User: How can a nanobody grip a site where small nonpolar patches lie among polar and charged side chains, spread over helices, loops and a strand? The target is a heme NO-binding domain-containing protein from Alphaproteobacteria.

Target sequence: MKGILFTEFMSFVEAELGDEALDEIIETCAGKLSTDGAYTSVGTYPCEELQALLAAAAHRSGASQQALLESFGQNLASTFVKAYPDYFNRCSNLFDFVAQIDSYIHLEVLKLYPDAELPRFDVVARDDDRIALSYESPRGLHHLAVGLFHGSAAHYREPVQVSFEPAAGDGSSGRFELVRSSPTKLGSARAKTAPSRTPE

Starting nanobody: QVQLQESGGGLVQAGGSLRLSCAVSGITFNNYNMYWYRQAPGKQRELVAIIYVLGGTQYADSAKGRFTISRDNTKNTVYLQMDNLKPEDTAVYYCNASNTTEKYWGQGTQVTVSS

The predicted pose of the binder on its target:
């Protein structure tokens, strides 16, 4: 796992939970971190170390690990917009951006990090108000992808609801669906039904 | 059983304020993003505001600067403070709780803004 995820995660924890929380999280992980928390962005480290940091941060904040990964992904997307604006500026909308993740974004990442293990996304359906993507990942980080989708949506001012239907029980593969929270002007002529059910 | 119950709607004059509440039970509230949507007669449902689990917010352009979303995780409640209300804000307002596998909707509360 590339060190940039570790350095960005620790910066995220410091920004959201404070310096004392970060210090306590690192102490909780004593003996589990090869670096004692001194990661570099260009290094490569075991993914178990990020999982340990995530578990400790989730415990300290009271959020689930899944919710914390989603929040981290949102913050990471904001960081990427600032660091790599050309990747976003080449697209005029969210759906064009997410459709090009494998065909453009991941190819650019592989130029910087040739040994990166990246998830695979393929467009399986799209209309004006929704896009569906098949997902495969060697690492099972689909909640990070959810956060990246929300953070990218914020950049384009195109908020979405994100759902994921797993194909494997561990969430290493499945199908994302992104549905615009506000229909496009073209899509505003589509049939409208207020949801009427309360689940179970 | 999951329940989302909106309250605080009503009739208000233009320029006035309302505070909507949505009390949530039957789920672990801290694990859900919370949304406010609205639907005017004859129009599609549209987003008003989002508050994420850790407190980040996002607003529709029509709401930005006038509306404030907040959440109280100790009361399992999300709020929408609506200031400087306009007749165009007249709609049924719906609360939504969502994660990647589950979406829950409230029944809605009517907001009517008179000129």
């Amino acid at each position: 796992m590339k060190g940039i995820l570790f350095t960005e995660f620790m910066s995220f924890v410091e920004a959201e939970l404070g310096d004392e929380a970060l210090d306590e999280i690192i102490e909780t992980c004593a003996g589990k971190l090869s670096t004692d928390g001194a990661y570099t962005s260009v290094g490569t480290y075991p993914c178990e170390e990020l999982q340990a940091l995530l578990a400790a941060a989730a415990h300290r904040s009271g959020a689930s690990q899944q919710a914390l990964l989603e929040s981290f992904g949102q913050n990471l997307a904001s960081t990427f917009v600032k660091a790599y604006p050309d990747y976003f500026n080449r697209c005029s909308n969210l759906f064009d951006f997410v459709a090009q993740i494998d065909s453009y974004i991941h190819l650019e990442v592989l130029k910087l990090y040739p040994d990166a293990e990246l998830p695979r996304f393929d467009v399986v359906a799209r209309d004006d108000d929704r896009i569906a993507l098949s997902y495969e990942s060697p690492r099972g980080l689909h909640h990070l992808a959810v956060g990246l989708f929300h953070g990218s949506a914020a950049h384009y001012r195109e908020p979405v609801q994100v759902s994921f239907e797993p194909a494997a029980g561990d969430g290493s593969s499945g199908r994302f669906e992104l549905v615009r929270s506000s229909p496009t002007k073209l899509g505003s002529a589509r049939a409208k039904t207020a949801p009427s059910r309360t689940p179970e | 059983q999951v329940q989302l119950q909106e309250s605080g709607g009503g009739l208000v004059q233009a320029g006035g304020s309302l505070r909507l509440s949505c009390a949530v039970s039957g789920i672990t509230f801290n694990n859900y993003n919370m949304y406010w949507y609205r639907q005017a007669p004859g129009k599609q449902r549209e987003l008003v505001a989002i508050i994420y689990v850790l407190g980040g917010t996002q607003y529709a352009d029509s709401a930005k600067g006038r509306f404030t979303i907040s959440r109280d995780n100790t009361k399992n409640t999300v709020y929408l403070q609506m200031d400087n209300l306009k007749p165009e804000d007249t709609a049924v307002y719906y609360c939504n709780a969502s994660n990647t596998t589950e979406k829950y909707w409230g029944q809605g509360t009517q907001v009517t803004v008179s000129s």

Reply: It has to cover the nonpolar patches while giving buried polar groups partners to replace water. All structures and outcomes here are computed, and none is measured. Numbering runs sequentially along each chain, without an antibody scheme. Changes are always in the binder, and each step is compared with the parent sequence, the best design so far.

User: The first step is Y52Q+V53W+Y104A. In CDR2, Tyr52 rests on the target's Gln74 and His150, and Val53 on its Ala67; Tyr104 in CDR3 has no steady contact. Is this variant worth pursuing?

Reply: No, it is predicted to bind far worse, and no reliable pose emerges. Losing a ring while forcing tryptophan into a valine's space may spoil the fit of CDR2.

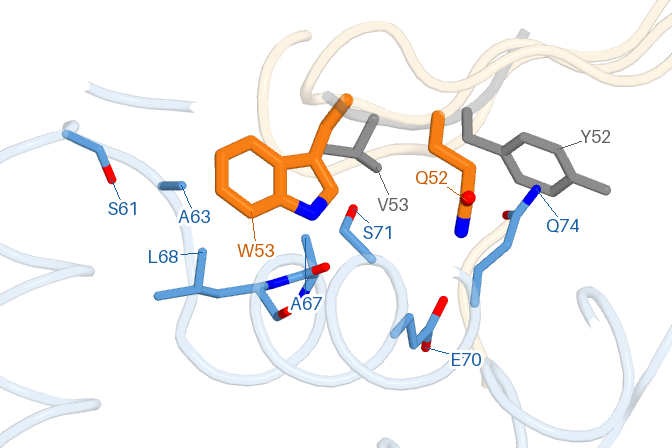
V53W and Y52Q near the target's Ala67 and Gln74, with old side chains gray, new ones orange and target residues blue. Each close-up shows one of several predicted models, with close polar atoms joined by dashes; the text goes by what most predictions agree on, which may be fewer bonds.

User: Next is Q58F+N99T+T100D. Gln58 in CDR2 lies on the target's Ala154 and Pro159. In CDR3, Asn99 grazes Val162, while Thr100 touches Val146 and pairs backbones with Phe164. Is this predicted to bring stronger binding?

Reply: Yes, predicted binding is far stronger, and this becomes the parent sequence. Phe58 keeps both contacts and adds the target's Arg157, plausibly because a ring covers this largely nonpolar patch well. Thr99 still only grazes. Asp100 keeps the backbone pairing, packs on Phe164 and hydrogen-bonds to His142, though it sits near the like-charged Glu70. The binder's Asn33 and Lys103 also gain hydrogen bonds, so the credit cannot be assigned.

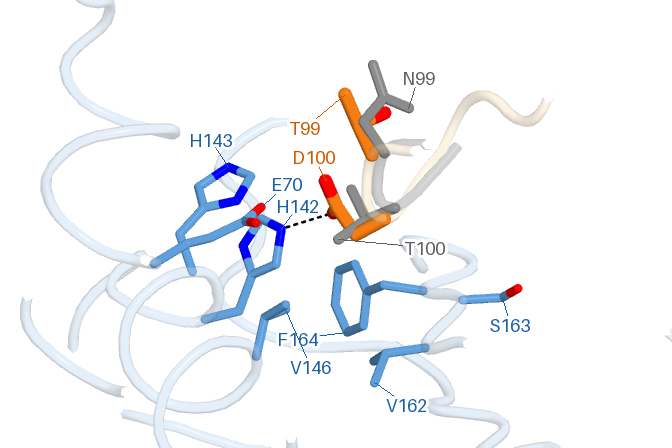
T100D and N99T beside the target's Glu70, His142, Val162 and Phe164.

User: Consider Y35H+D100K+Y104I. Tyr35 in CDR1 leans on the target's Gln161, Asp100 holds His142 and Phe164, and Tyr104 now touches Pro199. Is it correct that this outperforms the parent sequence?

Reply: No, it is predicted to underperform badly, with no dependable pose. Lysine might complement the target's Glu70, but its length may not fit, and two tyrosines go with the same step.

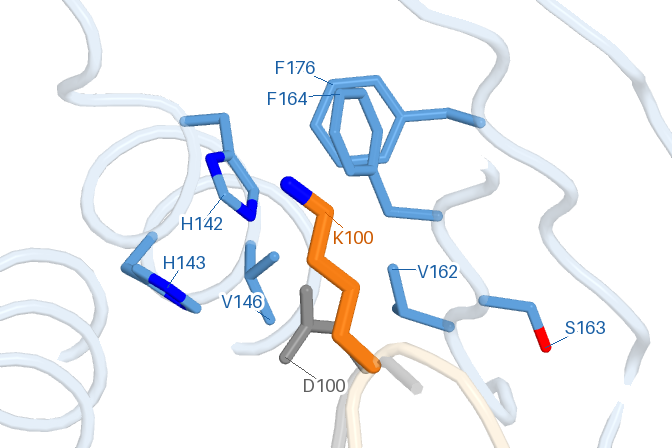
D100K, overlaid on the parent's pose, near the target's His142, Val146 and Phe164.

User: Is N33G+Y52F+D100P worth pursuing? Asn33 in CDR1 hydrogen-bonds to the target's Glu70, Tyr52 covers Gln74 and His150, and Asp100 is still close to Glu70.

Reply: Yes, it is predicted to bind better, and all three changes carry forward. Gly33 has no steady contact, and the binder's Asn31 loses a bond to the target's Ser64 backbone, but Phe52 keeps the packing without a hydroxyl. Pro100 lies against the target's Glu70 and Val146 and still pairs with Phe164, presumably through its carbonyl. Removing a charge repulsion and stiffening the loop may outweigh the lost hydrogen bonds.

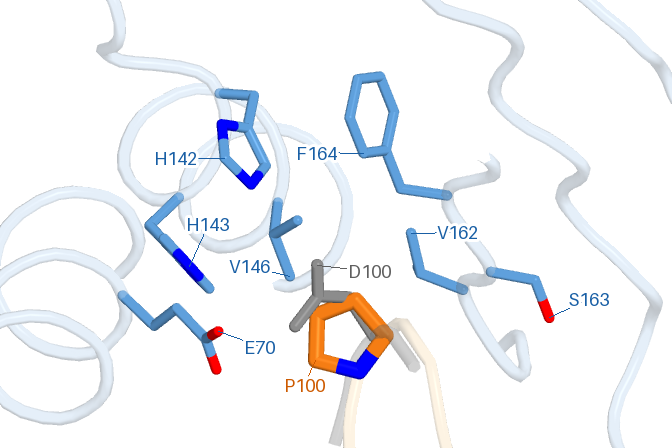
D100P among the target's Glu70, Val146 and Phe164.

User: Does Y35R+F58H+P100R strengthen predicted binding? Tyr35 sits on the target's Gln161, Phe58 on Ala154, Arg157 and Pro159, and Pro100 on Glu70 and Val146.

Reply: No, predicted binding weakens sharply, and the nanobody docks differently. Arg35 bonds to the target's Ser61 backbone, His58 meets Gln66, Ala67 and Glu70, and Arg100 engages His59 and Arg60. Altering three packing residues at once probably undoes the original fit.

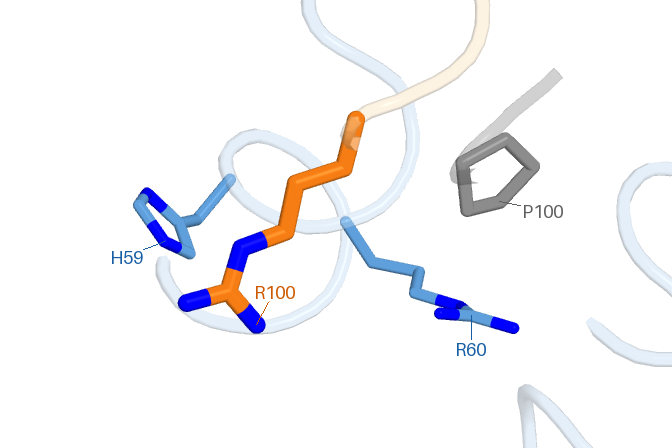
P100R by the target's His59 and Arg60, with the old binder overlaid on the new pose.

User: In CDR2, Ile50 just brushes the target's Pro159, Leu54 rests on Ser71, and Phe58 covers its usual patch. Does I50F+L54F+F58T outperform the parent sequence?

Reply: No, it falls far behind in the prediction. Phe50 reaches the target's His150, Phe54 spreads over a helical surface including Phe12, Glu16 and Leu68, and Thr58 loses Arg157. The pose shifts, detaching the binder's framework residues Tyr37 and Leu47 from contacts at the target's Ser181 and Ser182. The added bulk may pry that side loose.

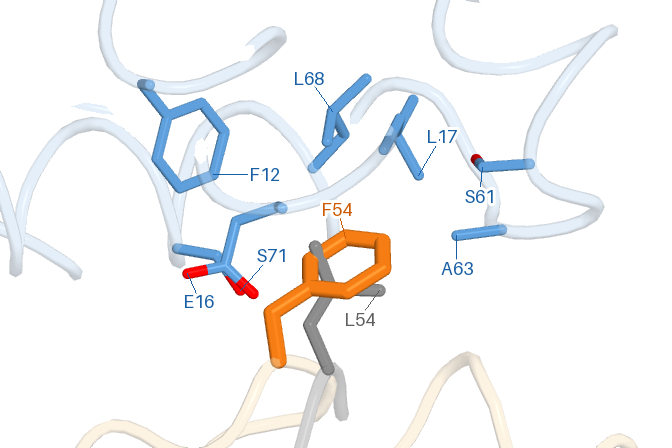
L54F near the target's Phe12, Glu16, Leu68 and Ser71.

User: Is Y59R+K103S worth pursuing? Tyr59 in CDR2 makes a backbone hydrogen bond to the target's Arg157. Lys103 in CDR3 lies along Gln161 and bonds to the Val162 backbone.

Reply: No, it is expected to bind much worse. Arg59 hardly meets the target's Arg157, and Ser103 has no steady contact. Serine is probably too short to reach the strand, and the two lost hydrogen bonds could both matter.

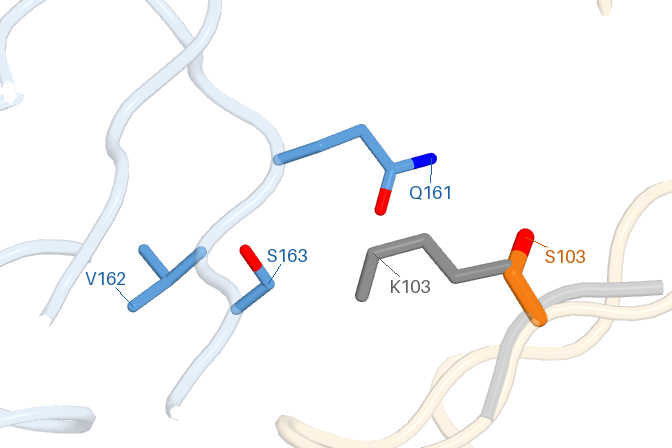
K103S beside the target's Gln161, Val162 and Ser163.

User: Is F58Q+P100S+T101S predicted to give stronger binding? Phe58 covers the patch around the target's Pro159, Pro100 touches Glu70 and Val146, and Thr101 in CDR3 skims Phe164.

Reply: No, predicted binding weakens. Gln58 bonds to the target's His150 backbone but loses Arg157, Ser100 keeps only the backbone pairing, and Ser101 still skims Phe164. The pose slides, and the binder's Tyr37 leaves the target's Ser181. New contacts elsewhere apparently fail to repay the lost packing.

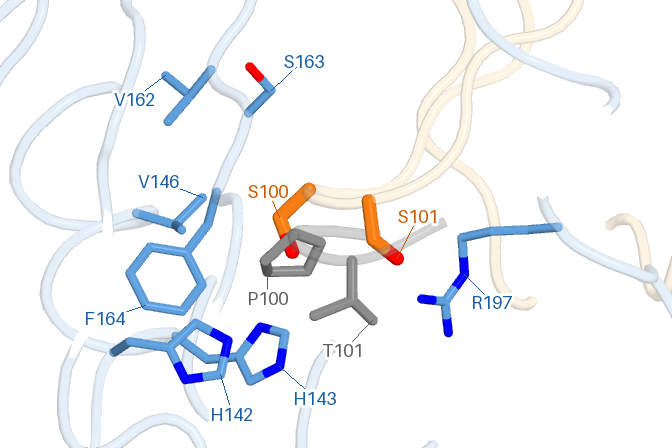
P100S and T101S near the target's Val146 and Phe164.

User: What about F58M+S98N+P100I? Ser98 in CDR3 hydrogen-bonds to the target's Gln161, while Phe58 and Pro100 pack around Pro159 and Val146, respectively. Does it outperform the parent sequence?

Reply: No, it is predicted to do far worse, and its placement is uncertain. Methionine and isoleucine are both nonpolar, so shape may count as well, though Asn98 could also contribute.

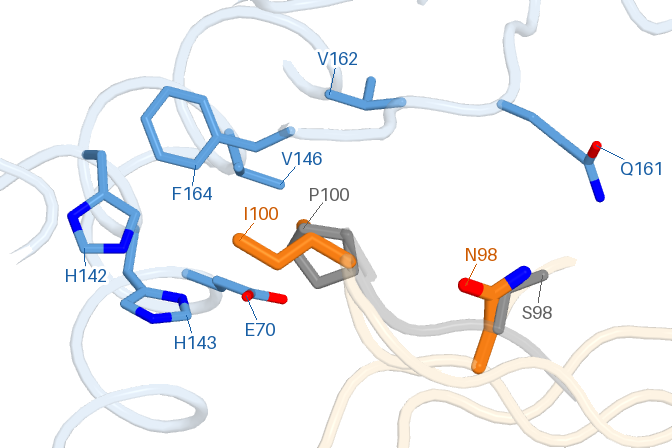
P100I and S98N near the target's Val146, Gln161 and Phe164.

User: Is V53I+F58E worth pursuing? Val53 touches the target's Ala67, and Phe58 lies on Ala154, Arg157 and Pro159.

Reply: No, the prediction is far worse, without a trustworthy pose. Glutamate could pair with the target's Arg157, but it is costly to bury against alanine and proline. Isoleucine may also crowd Ala67.

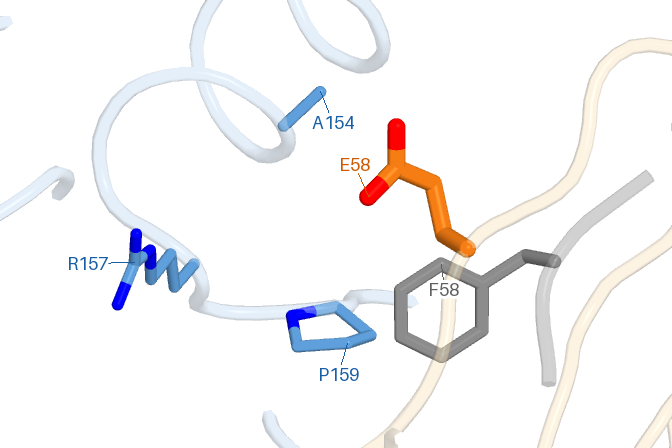
F58E beside the target's Ala154, Arg157 and Pro159.

User: G33N+F52Y+F58Q restores three starting residues. Gly33 has no steady partner, Phe52 covers the target's Gln74 and His150, and Phe58 its Pro159 patch. Does modelled binding strengthen?

Reply: No, predicted binding drops steeply, and no pose is convincing. This supports the earlier changes as a group. Yet the starting design docks with these same residues, so their effect may depend on the altered CDR3.

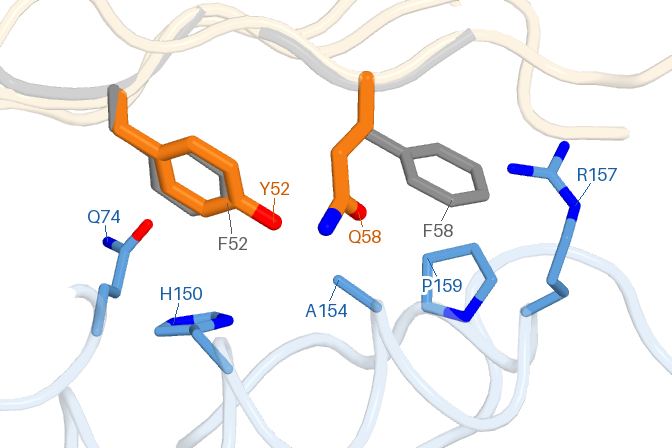
F52Y and F58Q, overlaid on the parent's pose, by the target's Gln74, His150 and Pro159.

User: Does F52A+Y59E outperform the parent sequence? It replaces the ring on the target's Gln74 and His150 and the tyrosine whose backbone holds Arg157.

Reply: No, it is predicted to trail by a wide margin, with no settled pose. Alanine probably leaves a gap, and Tyr59's ring may help position its backbone.

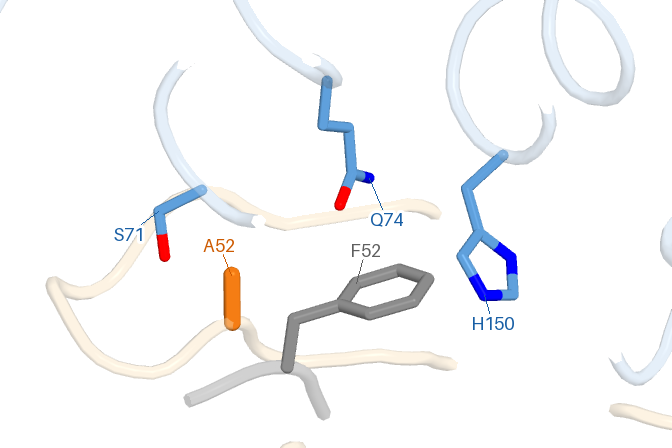
F52A near the target's Ser71, Gln74 and His150.

User: Is G56K+T101S worth pursuing? Gly56 in CDR2 has no steady contact, and Thr101 only skims the target's Phe164.

Reply: Yes, it is predicted to bind better and becomes the parent sequence. Lys56 packs on the target's Gln74, while Ser101 has no steady contact and the binder's Asn31 loses its bond to Ser64. Lysine's long chain plausibly adds coverage while leaving its charge in water, although neither change is tested alone.

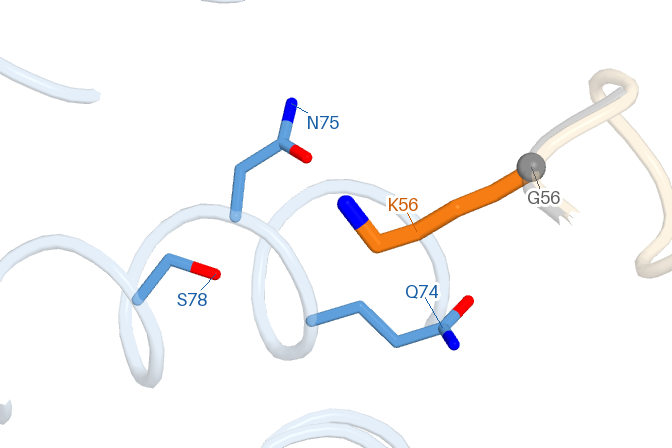
G56K beside the target's Gln74, Asn75 and Ser78.

User: Is N31L+F58M+Y104E expected to bring stronger binding? Asn31 in CDR1 now just brushes the target's Ser64, Tyr104 brushes Glu200, and Phe58 remains on the Pro159 patch.

Reply: No, predicted binding is much weaker, and the pose is unresolved. Since the other positions hardly touch the target, losing the flat ring at 58 is the likeliest cause.

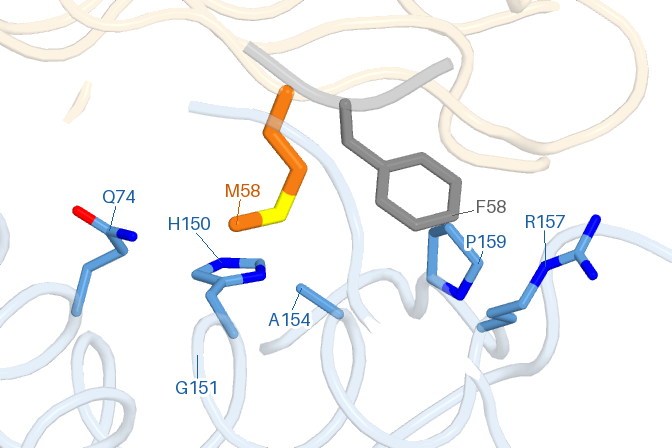
F58M near the target's Ala154, Arg157 and Pro159.

User: Does L54H+Y59D+P100T outperform the parent sequence? Leu54 rests on the target's Ser71, Tyr59 holds Arg157, and Pro100 touches Glu70, His143 and Val146 while pairing with Phe164.

Reply: No, it is predicted to be far poorer, with no credible pose. The starting design accommodates Thr100, so the more polar CDR2 may contribute, but the contacts cannot separate the causes.

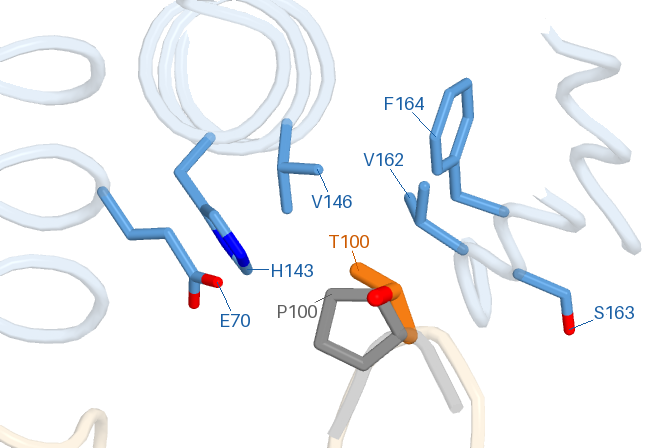
P100T, overlaid on the parent's pose, near the target's Glu70, His143, Val146 and Phe164.

User: Is I50V+L54F+S98N worth pursuing? Ile50 grazes the target's Pro159, Leu54 lies on Ser71, and Ser98 bonds to Gln161.

Reply: No, it is predicted to bind worse. Val50 has no steady contact, Phe54 adds the target's Glu16, Ala63 and Leu68, and Asn98 keeps the Gln161 bond while packing there too. The binder's Pro100 loses the target's His143. The larger side chains may nudge CDR3, but the contacts do not clearly explain the decline.

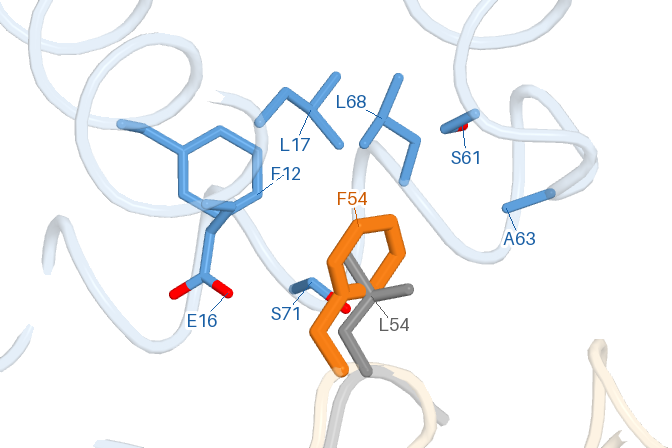
L54F among the target's Glu16, Ala63, Leu68 and Ser71.

User: Which design comes out best overall?

Reply: The one carrying N33G+Y52F+G56K+Q58F+N99T+T100P+T101S. It is predicted to bind far better than the start, with a confidently modelled interface.

Its sequence: QVQLQESGGGLVQAGGSLRLSCAVSGITFNNYGMYWYRQAPGKQRELVAIIFVLGKTFYADSAKGRFTISRDNTKNTVYLQMDNLKPEDTAVYYCNASTPSEKYWGQGTQVTVSS

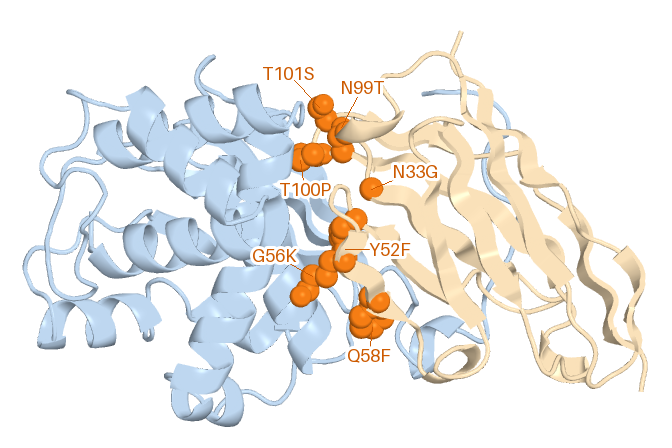
The whole final complex, with the target pale blue, the binder pale orange and side chains that differ from the start as orange spheres.

User: What does this target want from a binder?

Reply: The predictions favor flat, nonpolar rings at binder positions 52 and 58, the first over the target's Gln74 and His150, the second over Ala154, Arg157 and Pro159. Nearby they favor modest aliphatic residues at 53 and 54, with lysine at 56. At 100 they favor a compact, uncharged proline that packs near the target's Val146 and preserves the backbone pairing with Phe164.

Polar contacts complete the modelled grip. The binder's Tyr37, Asn96 and Ser98 hydrogen-bond to the target's Gln161, Tyr35 packs on it, and the long Lys103 reaches the Val162 backbone. The binder's Tyr59 and Asp61 hold the target's Arg157, while its Tyr37 and Leu47 secure the loop around Ser181.

The predictions disfavor replacing Phe58 or Tyr35, extra bulk at 53 or 54, long cations at 100, charges at 59 and a short side chain at 103, even when new contacts appear. Every step combines changes, so these preferences remain inferences.